Mutating a minibinder against an EthD family reductase

The target was a bacterial EthD family reductase: MYKVIFMLKFRKDITPDYARKEWLGSHGALALTIPGLRRYVQNHWMAPAEGHEQVYDGSLELFFDSEEAFKTSFASPEGTAMLKDDLRLFDRSMTPAYVGGVVEEHVMLEGNIHAGTKEVYV

The starting minibinder had this sequence: MVEVTVVLEDARGRPHTWEVELPEGAEVEVVRVGDTFLMRTRDGAHAYALQPGSDVPIPVEVVDLERR

Structure prediction before any mutation:
């Protein structure tokens, strides 16, 4: 399984509410048409930007069988349409991709979380 | 729901700390993506983005869209 993670920033000239609605709605529906896509996970970052700079508005996880499947998918007519639709919602200068079989996500933090504070280490 | 102190080391080995709310007995996954830690319970129901330079966790709504 090949996982791609994109960090996403909404365009400044649209409201976050509109961007999220479209991302979940028509853009998500379009993204689900790309060939070879096994799983599509949207992470909507909900924190206010007050007093602290929130660099990104969300992150996206895409799952394919291989790097080649990912590249083929994004080069397809459906992939091209999805990437064109990105321009409605996202600042393309702020959408770095973190690609590959990065296994850092497999660090499972085991523990029983009880009433009180517990430290979690990676 | 309980308050959990989360301590994560960045790529340079420097520790960073956040206070997050998690269900009792939850198992969590953490992945570092660039400067950001993405944390979520195994069931995906509770998730945070944790950024060094801020001690305020960013709540995340996880939406797994199914393919048909």
């Amino acid at each position: 399984m090949y996982k791609v993670i994109f960090m996403l920033k909404f365009r400044k000239d649209i409201t976050p509410d509109y961007a999220r609605k479209e991302w979940l709605g028509s853009h998500g529906a379009l993204a689900l048409t790309i060939p070879g896509l096994r799983r599509y996970v949207q992470n909507h970052w909900m924190a206010p930007a007050e007093g602290h700079e929130q660099v990104y508005d969300g992150s996206l996880e895409l799952f394919f069988d291989s790097e080649e499947a990912f590249k083929t998918s994004f080069a397809s007519p459906e992939g091209t349409a999805m990437l064109k639709d990105d321009l409605r919602l996202f600042d393309r200068s702020m959408t770095p991709a973190y690609v590959g079989g990065v296994v850092e996500e497999h660090v499972m933090l085991e523990g029983n979380i009880h009433a009180g504070t517990k430290e979690v280490y990676v | 729901m309980v308050e959990v102190t989360v301590v994560l080391e960045d790529a340079r080995g420097r520790p960073h700390t956040w206070e997050v709310e998690l269900p009792e007995g939850a198992e969590v996954e953490v992945v570092r993506v660039g400067d950001t830690f993405l944390m979520r319970t195994r069931d995906g129901a509770h998730a945070y983005a944790l950024q060094p330079g801020s001690d305020v966790p960013i709540p995340v709504e996880v939406v797994d869209l199914e393919r048909r």

All structures and outcomes below were computed by a model, not measured, and real binding may differ.

Step 1. Val7→Ile + Glu66→Gln were applied to the starting binder, the first template. Val7, in its first strand, lay against the target's Glu119 and Tyr121 and shared backbone hydrogen bonding with Val120, while Glu66, in a loop, grazed target Leu32. The pair was predicted to be neutral and was not kept. Ile7 still reached Val120 and Tyr121, and Gln66 remained peripheral, so these conservative swaps probably changed little that mattered.

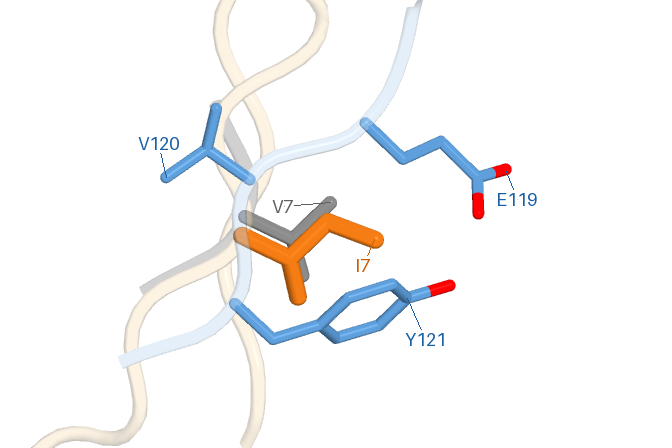
Val7→Ile near target Glu119, Val120 and Tyr121, with the old side chain in gray, the new one in orange and target residues in blue. Throughout, dashed lines are the polar contacts of just the one model drawn; a bond that most other predictions lack is treated as absent in the text.

Step 2. Thr36→Val + Glu61→Pro altered the binder's fourth and sixth strands. Thr36 touched target Met7 and Trp45, and the backbone of Glu61 hydrogen-bonded to that of target His44. The variant ranked far worse and was dropped. The model could no longer place the binder reliably. Proline lacks the amide hydrogen used in strand pairing, making it the likelier culprit, although neither mutation was tested alone.

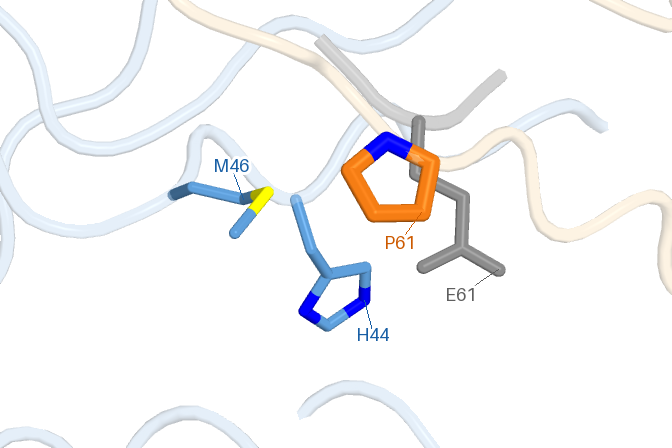
Glu61→Pro beside target His44 and Met46.

Step 3. Thr5→Asp put a negative charge in the binder's first strand, where threonine touched target Glu119 and paired with the backbone of Lys118 and Val120. The ranking hardly moved, and the template stayed. Asp5 preserved that pairing and extended it to Glu119. An interaction made mostly through the backbone may care little which side chain is attached.

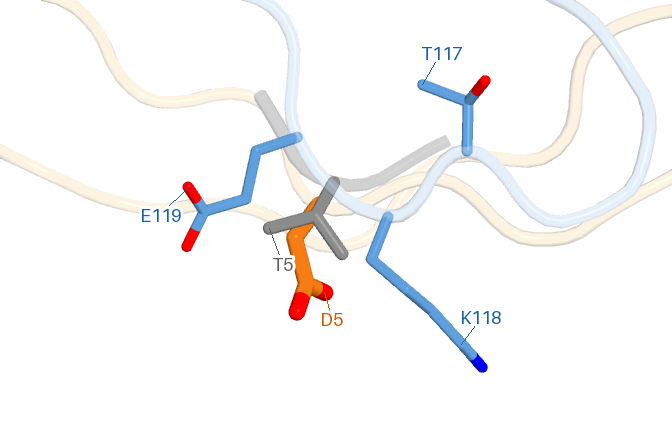
Thr5→Asp with target Thr117, Lys118 and Glu119.

Step 4. Val60→Trp enlarged a sixth-strand side chain that rested against the target's Asn43 and Trp45. It was predicted to destabilize the complex severely, so valine remained. No reliable arrangement of the two chains emerged. Most likely, tryptophan's double ring could not fit the space that valine occupied without pushing the paired strands apart.

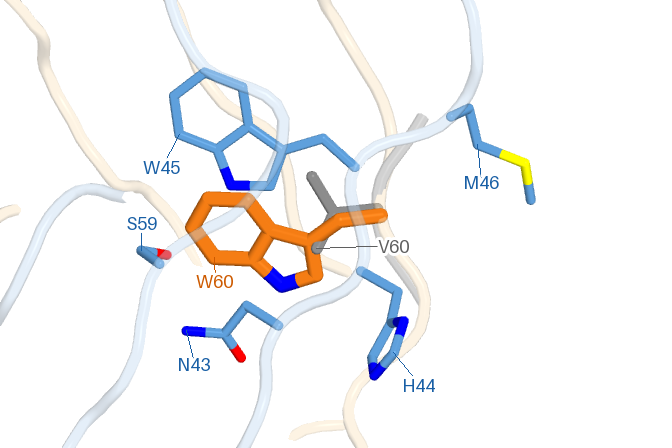
Val60→Trp among target Asn43, His44, Trp45, Met46 and Ser59.

Step 5. Arg32→Lys exchanged one positive residue for another in the binder's third strand, where arginine formed a salt bridge with target Glu104. By the model, the variant was about as likely to bind, and it was set aside. Lys32 lost the bridge and only brushed target Val103, suggesting that this charge pair contributed little.

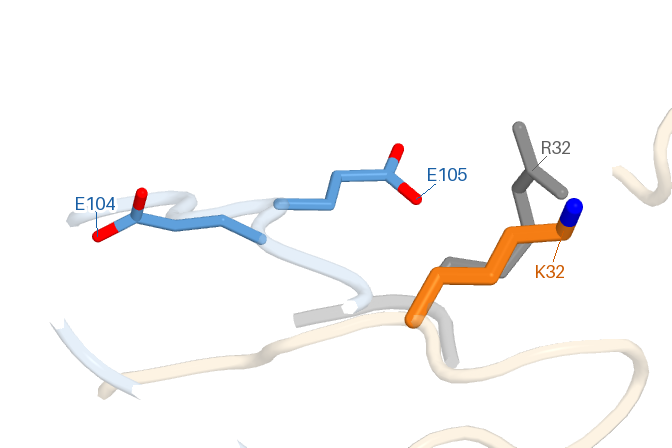
Arg32→Lys near target Glu104 and Glu105.

Step 6. Leu65→Met changed the end of the sixth strand, where leucine leaned on target Leu32 and Tyr40 and hydrogen-bonded to the Tyr40 backbone. The prediction was neutral, leaving the template as it was. Methionine made the same contacts, though binder Val2, Val4 and Glu29 lost some of theirs. One medium-sized hydrophobic residue apparently substituted well for another.

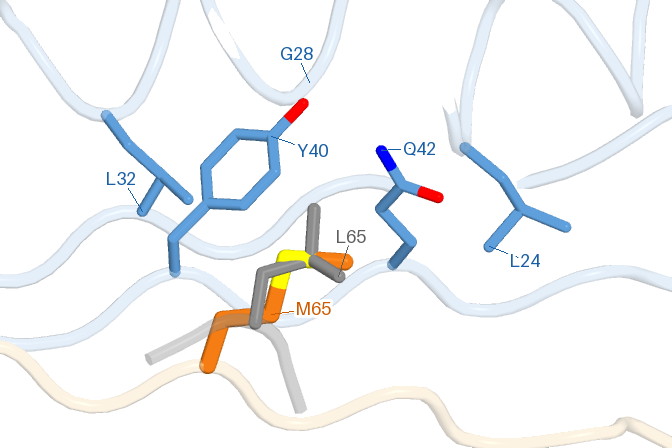
Leu65→Met with target Leu24, Gly28, Leu32, Tyr40 and Gln42.

Step 7. Asp64→Glu lengthened a sixth-strand acid that touched target Val41 and formed a salt bridge with target Arg39. This design was predicted to bind better and became the template. Glu64 had the same partners, while elsewhere binder Val56 met target His52 and binder Glu29 left target Met108. The extra methylene may have let the carboxylate approach Arg39 with less strain on the strand.

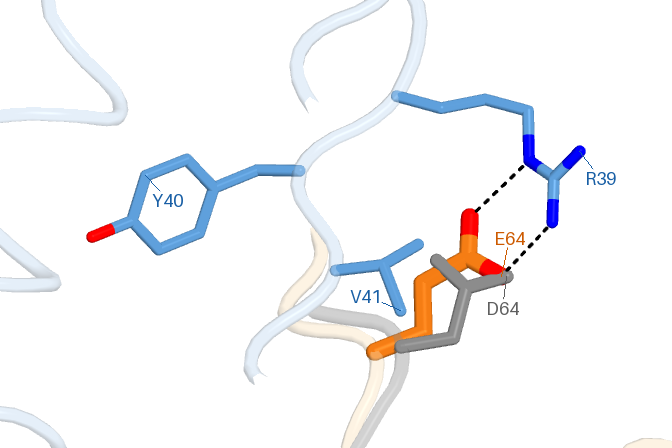
Asp64→Glu beside target Arg39, Tyr40 and Val41.

Step 8. Leu65→Ile moved the branch point of a side chain that now contacted target Gly28, Leu32 and Tyr40. It ranked level with the template and was not adopted. Ile65 held the backbone bond to Tyr40 and traded Gly28 for target Leu24 and Gln42. As with methionine, the patch seemed tolerant of different hydrophobic shapes.

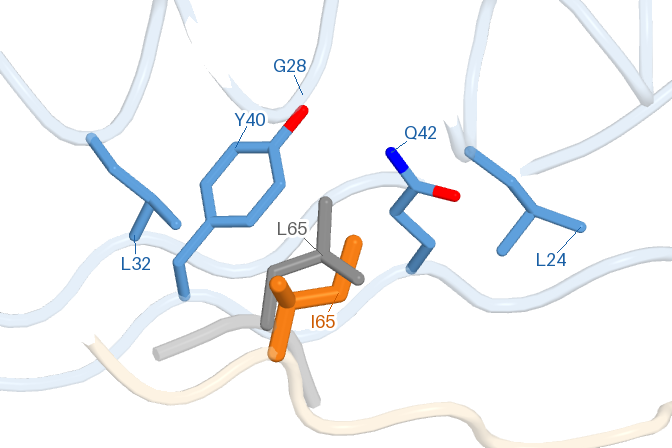
Leu65→Ile with target Leu24, Gly28, Leu32, Tyr40 and Gln42.

Step 9. Val63→Leu added a carbon to a sixth-strand residue that touched target Leu24 and paired with the backbone of target Gln42. Predicted binding was essentially unchanged, so valine stayed. Leu63 preserved both interactions. There appeared to be room for a slightly larger hydrophobic group, but no reward for supplying it.

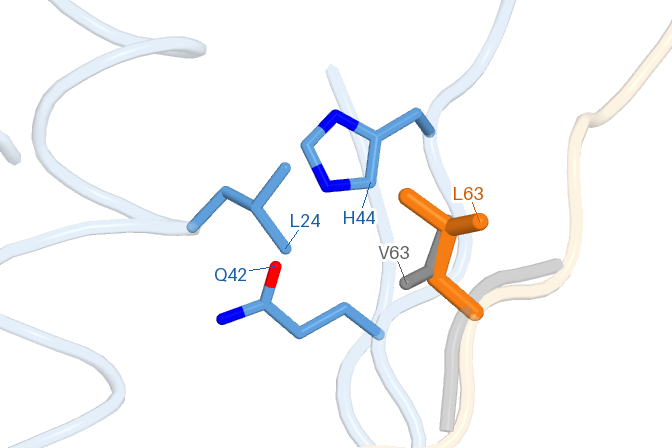
Val63→Leu near target Leu24, Gln42 and His44.

Step 10. Glu64→His replaced the binder glutamate that bridged to target Arg39 and lay against target Val41. The mutation was predicted to be deleterious and was rejected. His64 still touched Val41, but the salt bridge was gone. Histidine is mostly uncharged at neutral pH, so the result points to the value of a negative charge opposite Arg39.

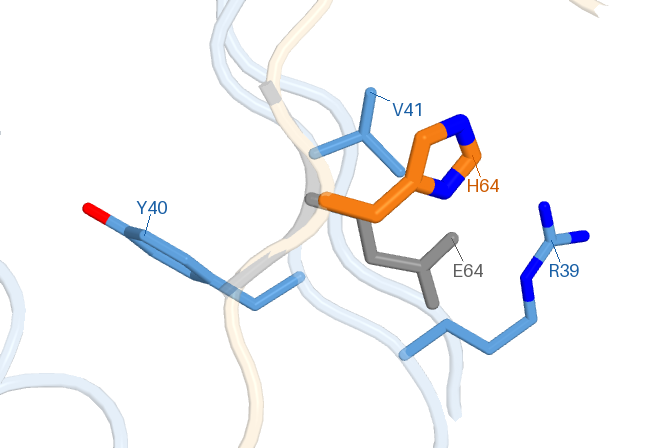
Glu64→His beside target Arg39, Tyr40 and Val41.

Step 11. Asp55→Asn removed the charge from a binder loop residue with no consistent target contact. The variant ranked about the same and was not carried forward. Asn55 found no steady partner either, which probably explains the indifference. A salt bridge appeared between binder Arg42 and target Glu110 without evident benefit.

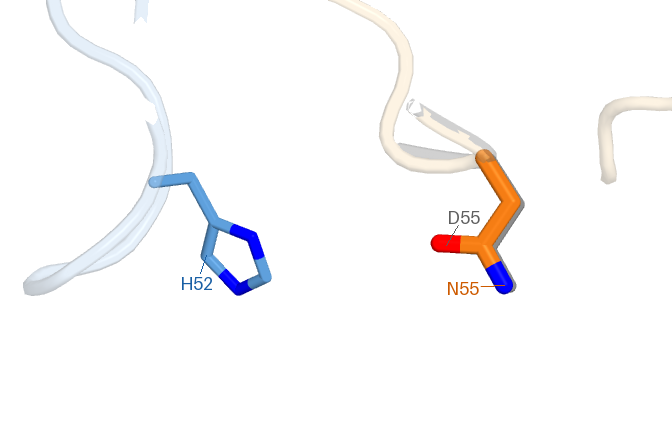
Asp55→Asn shown with target His52.

Step 12. Gln51→Asp shortened a binder loop residue that skimmed the target's Trp45 and its stretch from Glu53 to Tyr56. This was predicted to be neutral, and glutamine was retained. Asp51 merely grazed target Val55, while binder Val28 gained contact with target Leu109. The lost contacts were presumably too light to matter.

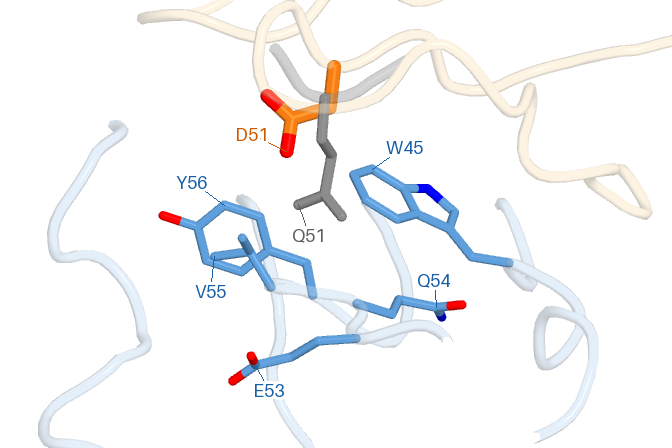
Gln51→Asp with target Trp45, Glu53, Gln54, Val55 and Tyr56.

Step 13. Val56→Arg introduced a long, charged side chain in the same loop, where valine rested on target His52. The complex was predicted to be about as stable as before, and the template was unchanged. Arg56 gave up His52 and made only glancing contact with target Ala49, implying that the His52 contact was dispensable.

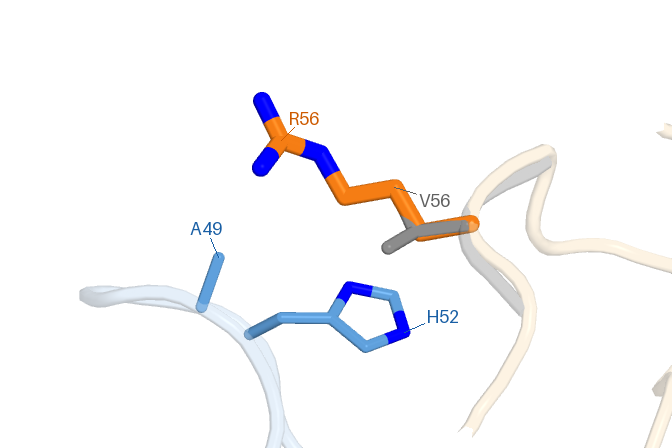
Val56→Arg near target Ala49 and His52.

Step 14. Glu27→Asp + Glu61→Asp shortened two binder acids. Glu27 sat in a loop without a regular partner, and Glu61 paired with the backbone of target His44. Together they ranked much like the template, and neither was kept. Asp27 hydrogen-bonded to the backbone of target Gly111, and Asp61 maintained the His44 pairing. Set beside the proline in step 2, this suggests that position 61 depended more on its backbone than on side-chain length.

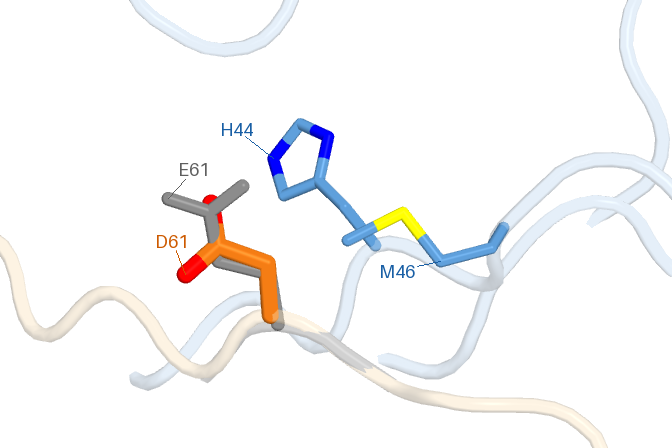
Glu61→Asp beside target His44 and Met46.

Step 15. Pro59→Tyr placed an aromatic ring in the sixth strand, where proline both touched target Met46 and hydrogen-bonded to its backbone. The model found binding about equally likely, and proline stayed. Tyr59 reproduced both interactions. Side chains alternate faces along a strand, which may be why bulk was accepted here but not next door at position 60.

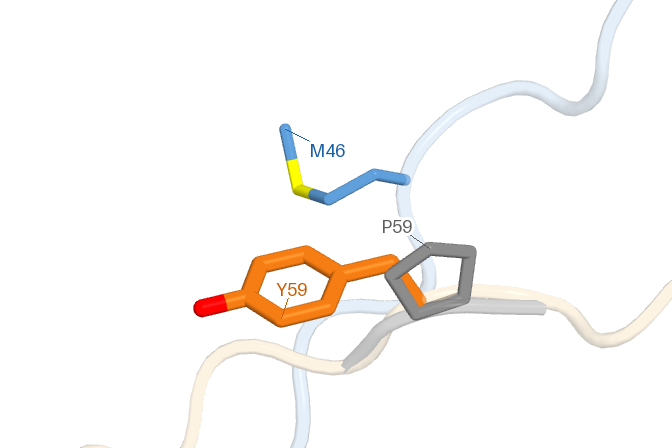
Pro59→Tyr next to target Met46.

Step 16. Thr5→Trp returned to the binder's first strand, where Thr5 no longer had a steady target contact in the current template. The mutation was predicted to be neutral and was left behind. Trp5 formed a backbone hydrogen bond with target Lys118, but its ring found no firm resting place. The target's C-terminal tail seemed to be loosely positioned against this strand.

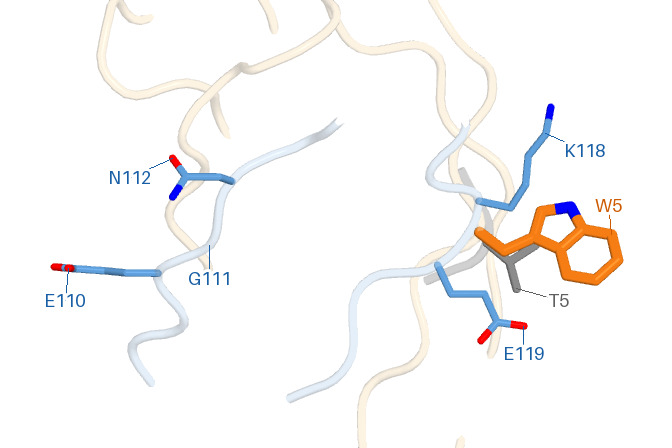
Thr5→Trp with target Glu110, Gly111, Asn112, Lys118 and Glu119.

Step 17. Val4→Ser + Thr36→Val made one binder position more polar and another less so. Val4 lightly brushed target Leu109 and Ile113, and Thr36 lay against target Met7 and Trp45. The pair was predicted to stabilize the complex, and both entered the template. Ser4 contacted Ile113, and Val36 retained Trp45 but not Met7. Binder Gln51 also gained a hydrogen bond to the backbone of target Val55, while binder Pro59 stopped leaning on target Met46. Replacing a hydroxyl with a methyl may suit the Trp45 ring, but the credit cannot be divided between the mutations. Valine's presence here did strengthen the case against proline in step 2.

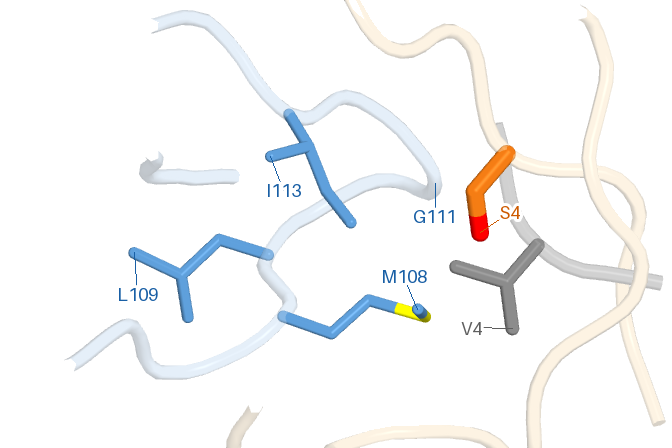
Val4→Ser near target Met108, Leu109, Gly111 and Ile113.

Step 18. Val56→Thr swapped a methyl for a hydroxyl on the binder loop residue that touched target His52. It was predicted to be beneficial and was carried forward. Thr56 had no lasting target contact, but binder Val28 now reached target Val107, and binder Ile58 reached target Ala47. A small polar residue may have let the loop settle differently, though the local contacts do not explain the gain.

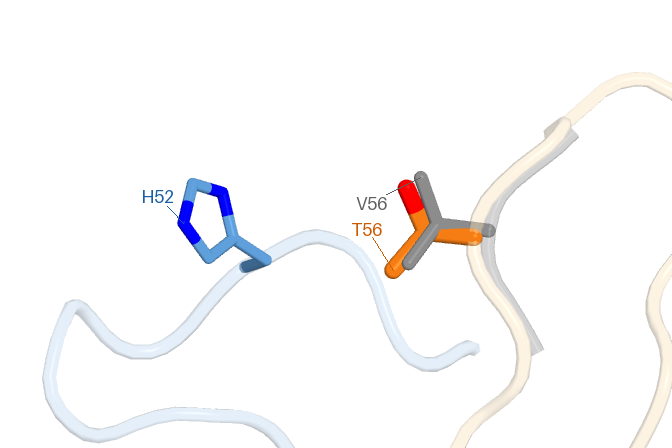
Val56→Thr shown with target His52.

Step 19. Val7→Trp + Arg32→Tyr introduced two aromatic residues. By now the target's tail lay along the binder's third strand, so Val7 had no regular contact, while Arg32 paired with the backbone of target Glu119 and Tyr121. The variant was predicted to bind worse and was discarded. Trp7 found no partner, and Tyr32 touched target Val120 but lost the pairing. Binder Arg40 also lost its hydrogen bond to target Asn43 and came near the similarly charged target Lys3. Disturbed pairing with the tail is a plausible cause, but either mutation could have been responsible.

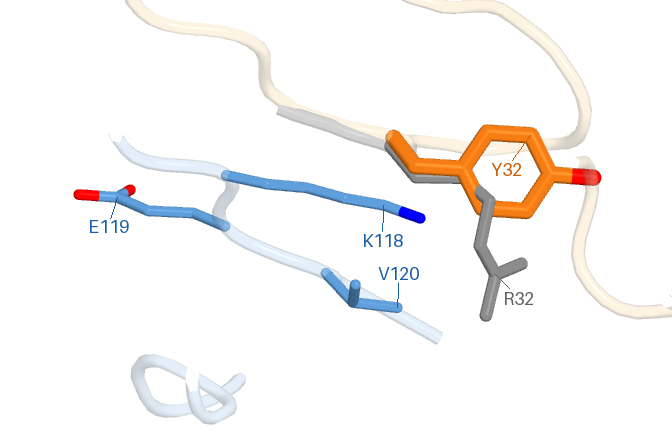
Arg32→Tyr with target Lys118, Glu119 and Val120.

The best design was the template from step 18, which carried Val4→Ser + Thr36→Val + Val56→Thr + Asp64→Glu. It ranked far better than the start, and its interface was predicted with confidence.

Its sequence was: MVESTVVLEDARGRPHTWEVELPEGAEVEVVRVGDVFLMRTRDGAHAYALQPGSDTPIPVEVVELERR

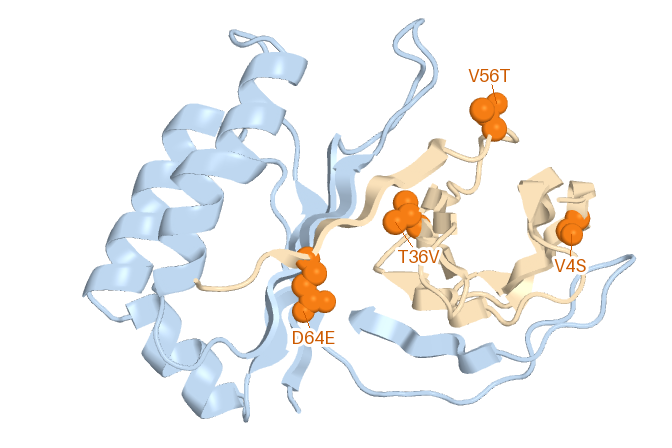
The final complex, with the target in pale blue, the binder in pale orange and side chains that differ from the start as orange spheres.

Against this target, the predictions favored a binder whose sixth strand paired its backbone, at positions 59, 61, 63 and 65, with target Met46, His44, Gln42 and Tyr40. Side chains at those positions had some freedom: proline or tyrosine at 59, either acid at 61, valine or leucine at 63, and leucine, isoleucine or methionine at 65. The other face of the strand was more selective. It favored compact valine at 60, against target Asn43 and Trp45, and an acid at 64, preferably glutamate, opposite target Arg39.

The best-ranked model also surrounded target Trp45 with the binder's aliphatic Val36, Leu38, Ala49, Ile58 and Val60. Binder Val33 covered target Ile5, Met7 and Tyr98, and binder Arg40 supplied a positive charge for target Glu61. Binder positions 30, 32 and 34 held the target's tail through their backbones, although the tail's shifting placement made that feature less certain. At the margins, the best design had small polar residues at 4 and 56, with only Thr56 tested alone.

The predictions argued against a bulky residue at binder position 60 and against losing the negative charge at 64. With less certainty, since they came from paired mutations, they also disfavored proline at 61 and the combination of aromatic residues at 7 and 32.